User: How can an antibody grip a surface where greasy side chains lie among acids, bases and open loop backbone? The target is a RelE/ParE family toxin from a type II toxin-antitoxin system of Actinomycetes.

Target: MTYRAELSERVLGQLGNFPAEALDALVATMAEVIEYPADPLRTFPTGDPYVRRAEFGGLGLVTYVINDAQQTVTLTDVTWTG

Starting Fv: VH: QVQLQESGPGLVKPSETLSLTCTVSGFSYTLKGIHWVRQAPGKGLEWLGVITDLGDPYYNTPFTSRLTISVDTSKNQFSLKLSSVTAADTAVYYCARLVTSHDTHWGQGTLVTVSS VL: EIVLTQSPDFQSVTPKEKVTITCRASQSIDKTLHWYQQKPDQSPKLLIKHASTLLSGIPSRFSGSGSGTDFTLTINSLEAEDAATYYCQQSNSDTLTFGQGTKLEIK

Predicted starting complex, target first:
Amino acid sequence: MTYRAELSERVLGQLGNFPAEALDALVATMAEVIEYPADPLRTFPTGDPYVRRAEFGGLGLVTYVINDAQQTVTLTDVTWTG
Amino acid sequence: QVQLQESGPGLVKPSETLSLTCTVSGFSYTLKGIHWVRQAPGKGLEWLGVITDLGDPYYNTPFTSRLTISVDTSKNQFSLKLSSVTAADTAVYYCARLVTSHDTHWGQGTLVTVSS
Amino acid sequence: EIVLTQSPDFQSVTPKEKVTITCRASQSIDKTLHWYQQKPDQSPKLLIKHASTLLSGIPSRFSGSGSGTDFTLTINSLEAEDAATYYCQQSNSDTLTFGQGTKLEIK
């Protein structure tokens, strides 16, 4: 069963400053990630087993929280260095 | 297209440090996350660890005390160092990009022999 | 640690026949199991991801099935070029593991 991606209010605010290419890359990455949100072949662990990171667009990093009970992935932080 | 190539000395003495370099060419969005895998002669594949170009390495548990994986992003080079080697460390060593969203990319492998 | 046990270790097979290779995980790994082919003196090549998804460019005679602990790789009509060693690999945990391998030879 595929997880649903959700945006935190922090991330909603951050995305207002992103160029279109960064937004497109983030959407594509999250569409891939939500199929297996803890996949070590695409995502990186943190010190918290429910918090992971994924690189997107070659220049971005997204942090998200996995909630298995609700089947959601909530984006909590994004950065874009380009 | 993405290409990976391992390089380093083919012969290492027991108790010394094995040191390898993986050079990556052909840029890709999903190039990050370079894995190291080895294969002893006539044996199966053994995962050693992974590193991103941000420098966050993750190691297979038996190797945490001996293994260092690092990256030099200015040269698109990834490095592996395995200390205190024995004959059991003789293997073909691969660097690989193991991203299942697309094709994987493996280097051709380099044989390292641990011998007196 | 998640241990993957393949069966058989070795099989000598006739072209055009169906070949079945199994992989058993020591604990449930859902569908996070992948199949690789390695020909002599070559690097491994990914055939199937997430138990059953065939990679682009891989012949349709290859298929995979399973979930949980029991997984199967099937070659429906063996070709001579399919002589190789096959490995399963899991990604259910951050510590990746491979099965011990299954070597296929042509009679």

Advisor: It has to cover nonpolar atoms without stranding polar ones. Every structure and binding outcome here comes from computation, not experiment. Numbering runs sequentially along each chain, and each step is compared with the reference, the best design so far.

User: Is predicted binding better after light-chain D94S, or not?

Advisor: Not. It's far worse. D94 lies against target P45 and forms a salt bridge with target R52, so serine may remove an anchor. The variant has no reliable pose to confirm that.

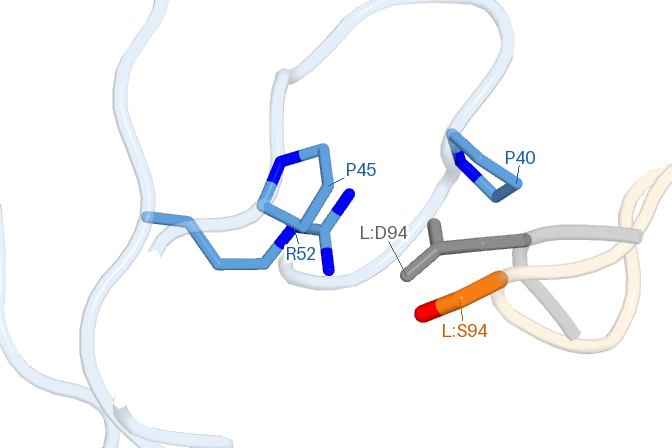
Light-chain D94S near target P40, P45 and R52, with the old side chain gray, the new orange and target residues blue. Dashes in these pictures mark polar contacts in a single prediction; the text follows the consensus of the predictions, so the two can differ.

User: Tell me what heavy-chain Y29E does to predicted affinity.

Advisor: Leaves it about unchanged. Neither residue keeps a steady contact with the target. The starting design remains the reference.

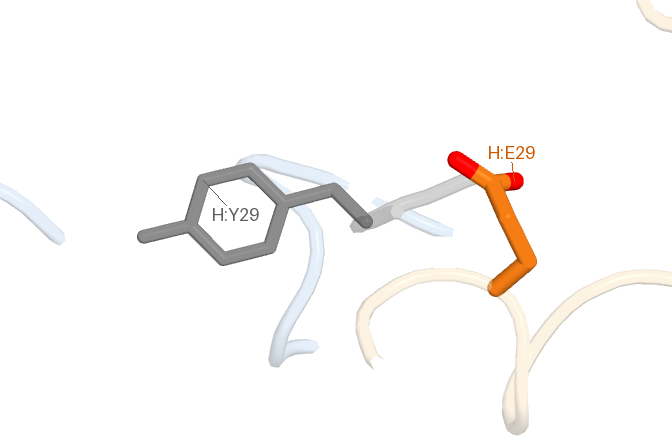
Heavy-chain Y29E, with the old binder laid onto the new pose and no target residue close enough to draw.

User: Up, down or flat: how does heavy-chain K32W + light-chain S93I affect modelled binding?

Advisor: Down, sharply. K32 rests against target E55, and S93 grazes target P40. The variant cannot be placed with confidence, and neither change can be blamed alone.

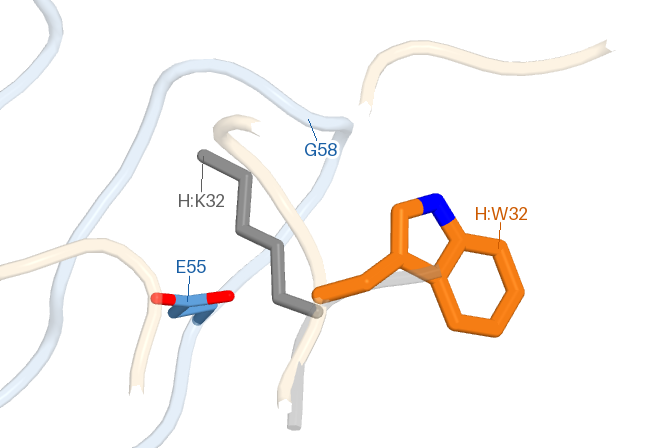
Heavy-chain K32W laid onto the earlier pose, near target E55 and G58.

User: With light-chain D94F, would the predicted complex be more or less stable?

Advisor: Less stable. Phenylalanine cannot reproduce the salt bridge to target R52, and greasy bulk near target P45 apparently fails to compensate, though the pose is uncertain.

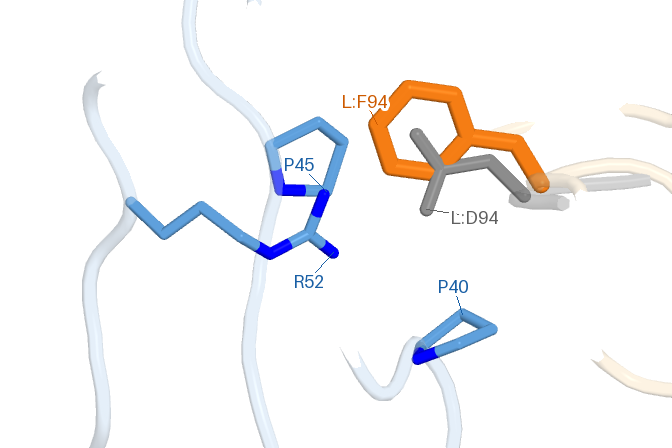
Light-chain D94F laid onto the earlier pose, near target P40, P45 and R52.

User: Is computed binding better after heavy-chain V99T?

Advisor: Better, yes. In CDR-H3, valine only brushes target L41 and R42. Threonine is similar in size, but its hydroxyl hydrogen-bonds to the L41 backbone, and heavy-chain T100 gains a backbone bond there too. These probably outweigh the bond lost between heavy-chain S101 and target E32. This becomes the reference.

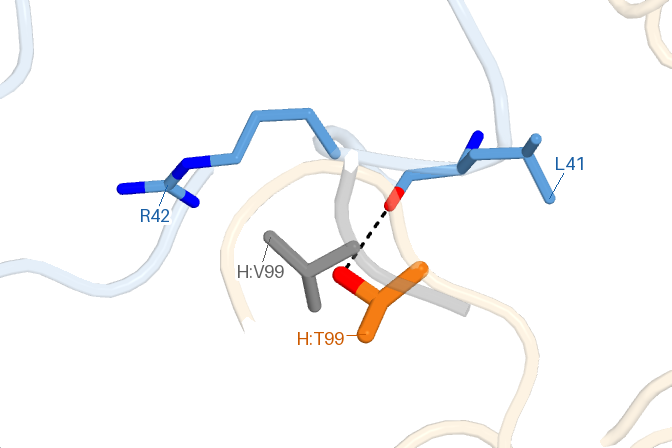
Heavy-chain V99T beside target L41 and R42.

User: What does heavy-chain L31F + P57K do to predicted affinity?

Advisor: Raises it greatly. In CDR-H1, leucine touches target F44, E55 and L61, while the broader ring covers E55, G60, L61 and T81. K57 in CDR-H2 only skims target P45, but neighbouring heavy-chain D56 gains a salt bridge to target R53. The ring may fit better, or removing proline may let its loop settle. Both changes carry forward.

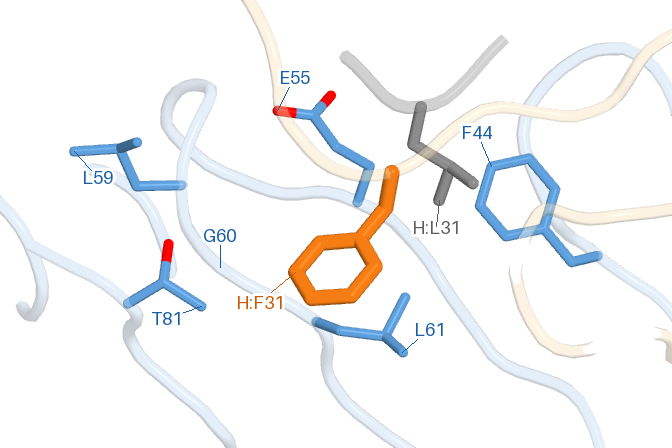
Heavy-chain L31F among target F44, E55, G60, L61 and T81.

User: Up, down or flat for modelled binding with light-chain S91R + L96P?

Advisor: Down. In CDR-L3, arginine replaces serine's hydrogen bond to target D39 with a salt bridge, but both changed positions lose touch with target L41. The charge pair may not repay that lost packing, or proline may distort the loop.

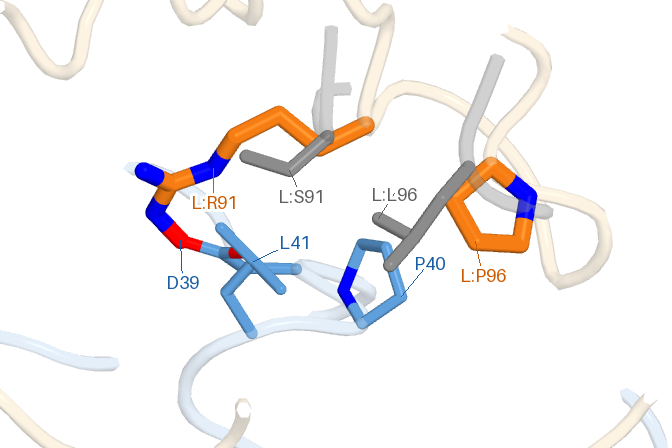
Light-chain S91R + L96P beside target D39, P40 and L41.

User: Would light-chain S93L make the computed complex more or less stable?

Advisor: About equally stable. Either residue merely skims target A38, D39 and P40. The salt bridge from light-chain D94 to target R52 disappears at little apparent cost. The reference keeps serine.

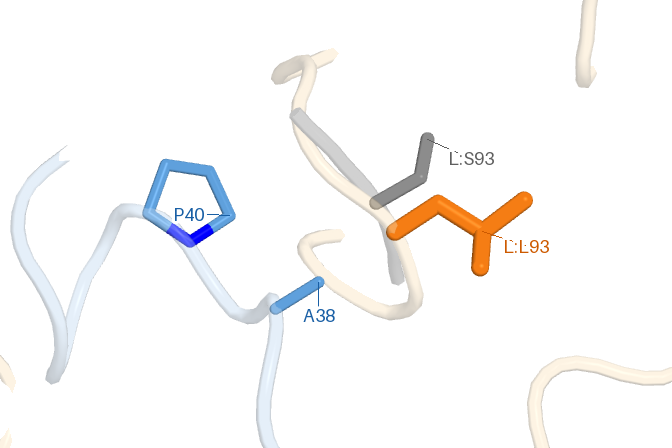
Light-chain S93L near target A38 and P40.

User: Is predicted binding better after light-chain S91D, or not?

Advisor: Not. It's far worse. A hydroxyl bonded to target D39 becomes a carboxylate beside that acid, so repulsion is the likely cause. Light-chain D94 also loses its salt bridge.

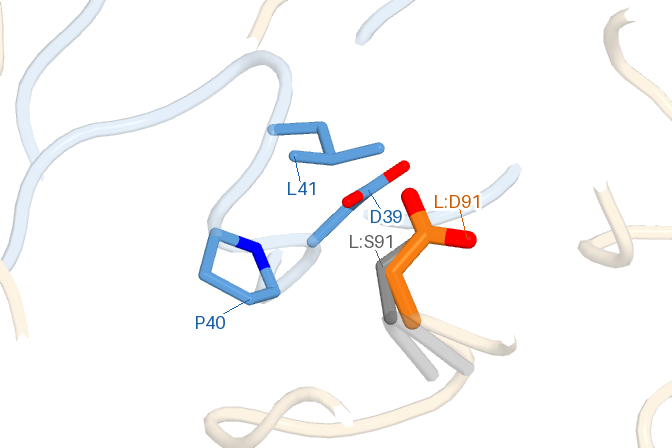
Light-chain S91D beside target D39, P40 and L41.

User: Tell me what heavy-chain T52V does to expected affinity.

Advisor: Lowers it greatly. Both residues sit against target F44, so that contact doesn't explain it. Heavy-chain V50 and D56 lose their packing with target P45 and T46, suggesting that the hydroxyl helps position CDR-H2.

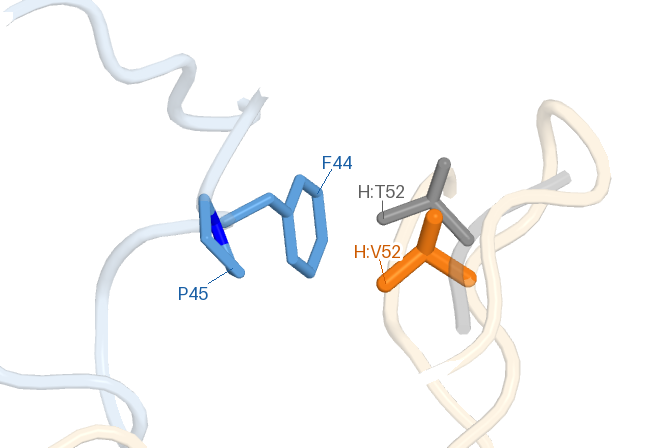
Heavy-chain T52V beside target F44 and P45.

User: Up, down or flat: where does heavy-chain K32L + light-chain D30G take predicted binding?

Advisor: Far down. Glycine gives up D30's hydrogen bond and most of its contact with target Y36. Leucine loses K32's faint touch on target F44, and nearby heavy-chain Y29 and T30 let go of target G58. Either change could be responsible.

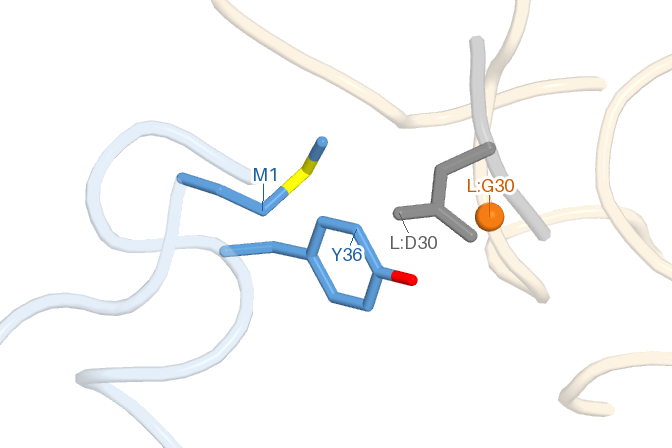
Light-chain D30G near target M1 and Y36.

User: If heavy-chain F31S went in, would the modelled complex be more or less stable?

Advisor: Much less stable. Of the ring's target partners, E55, G60, L61 and T81, serine retains only L61. Heavy-chain R97 gains a salt bridge to target E55 without rescuing the design. This isolated change suggests that the ring's coverage matters.

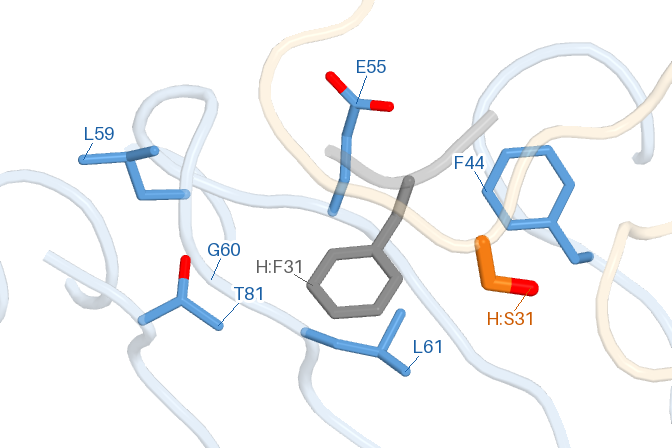
Heavy-chain F31S among target F44, E55, G60, L61 and T81.

User: Is computed binding better after light-chain T32G?

Advisor: No, worse. This CDR-L1 threonine leans on target Y36, and glycine has no side chain to do so. Heavy-chain contacts with target P45 and T46 also go, perhaps because the binder shifts.

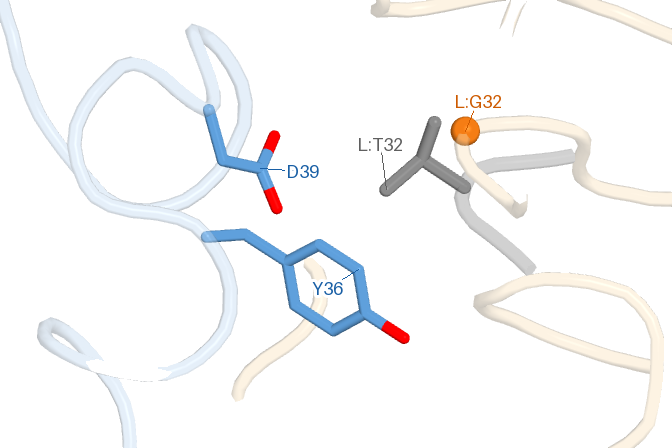
Light-chain T32G near target Y36 and D39.

User: What does light-chain D94R do to predicted affinity?

Advisor: Raises it. The salt bridge to target R52 gives way to a nearby like charge. However, arginine packs against target A38 and P49, bonds backbone to backbone with A38, and hydrogen-bonds to the P49 backbone. Its reach and polar tip seem to outweigh the repulsion. This is the new reference.

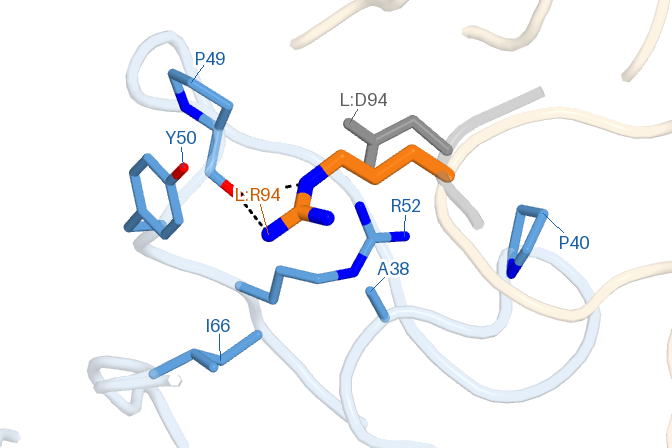
Light-chain D94R among target A38, P40, P49 and R52.

User: Up, down or flat for computed binding with heavy-chain L54F + light-chain R94I?

Advisor: Down, by a lot. F54 keeps leucine's contact with target R53 and adds L61. I94 touches target P45 but loses arginine's bonds to A38 and P49. That loss is a plausible cause, though the pairing prevents separate verdicts.

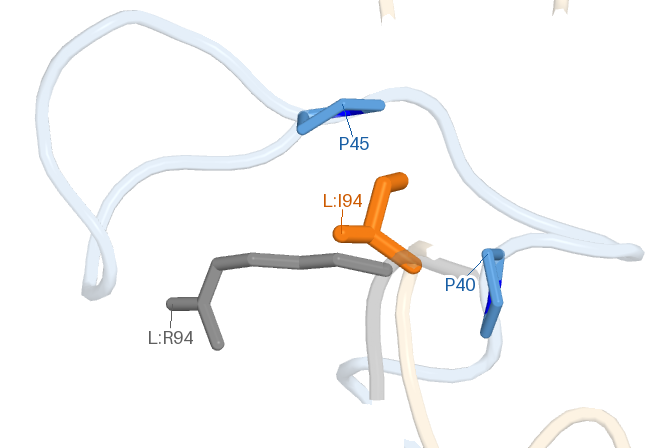
Light-chain R94I near target P40 and P45, with the old binder laid onto the new pose.

User: Would heavy-chain G33W + light-chain S91L leave the predicted complex more or less stable?

Advisor: Far less stable. Tryptophan presses on target F44 and E55, where glycine hardly reaches F44. Leucine contacts target D39, P40 and L41 but cannot make serine's hydrogen bond. Light-chain R94 also releases target A38, so the combined bulk may displace useful contacts.

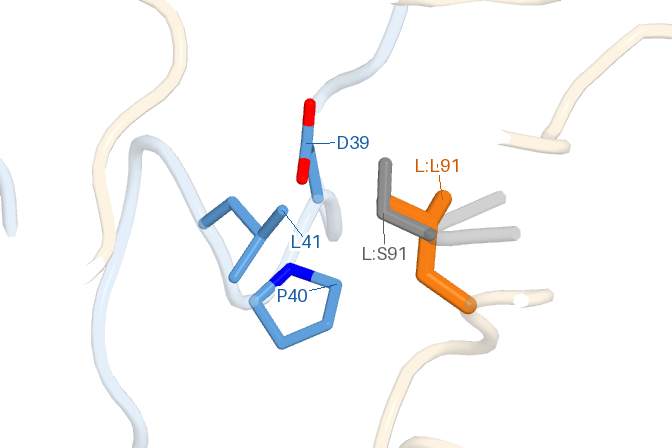
Light-chain S91L beside target D39, P40 and L41.

User: Is modelled binding better after light-chain T32D, or not?

Advisor: Not. It's worse. Threonine's packing against target Y36 dwindles to a graze, and light-chain D30 and S91 lose their hydrogen bonds to target Y36 and D39. As with glycine, poorer support for the tyrosine may be the cause.

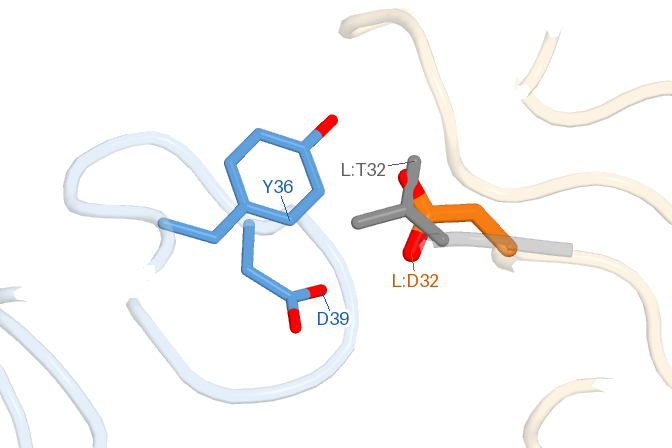
Light-chain T32D near target Y36 and D39.

User: Which design comes out best overall?

Advisor: The one with heavy-chain L31F + P57K + V99T and light-chain D94R. It is predicted to bind far better than the start, with a confidently modelled interface.

Final Fv: VH: QVQLQESGPGLVKPSETLSLTCTVSGFSYTFKGIHWVRQAPGKGLEWLGVITDLGDKYYNTPFTSRLTISVDTSKNQFSLKLSSVTAADTAVYYCARLTTSHDTHWGQGTLVTVSS VL: EIVLTQSPDFQSVTPKEKVTITCRASQSIDKTLHWYQQKPDQSPKLLIKHASTLLSGIPSRFSGSGSGTDFTLTINSLEAEDAATYYCQQSNSRTLTFGQGTKLEIK

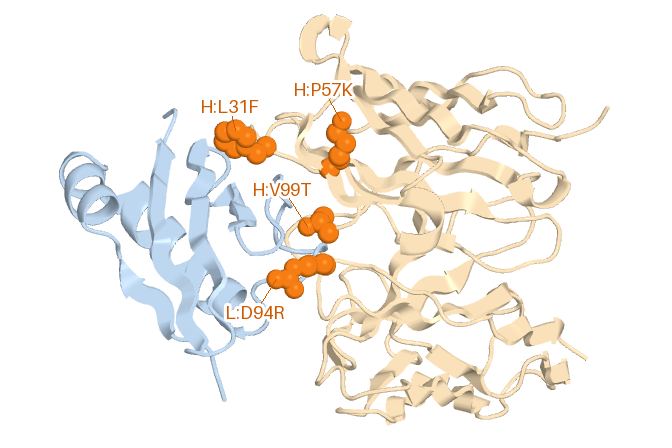
The final complex, with the target pale blue, the binder pale orange and side chains that differ from the start as orange spheres.

User: What does this target want from a binder?

Advisor: In the heavy chain, the predictions favor an aromatic ring at 31 over target G60 and L61, threonine at 52 against target F44, and threonine at 99 bonding to the target L41 backbone. Heavy-chain D56 adds a charge pair with target R53.

In the light chain, they favor D30 and T32 around target Y36, a small hydroxyl at 91 for target D39, and arginine at 94 reaching the target backbone.

They disfavor an acid at light-chain 91, serine or phenylalanine at light-chain 94, valine at heavy-chain 52, and trimming heavy-chain F31 or light-chain T32. Bulk at light-chain 91 is also suspect, though it appears only alongside other changes.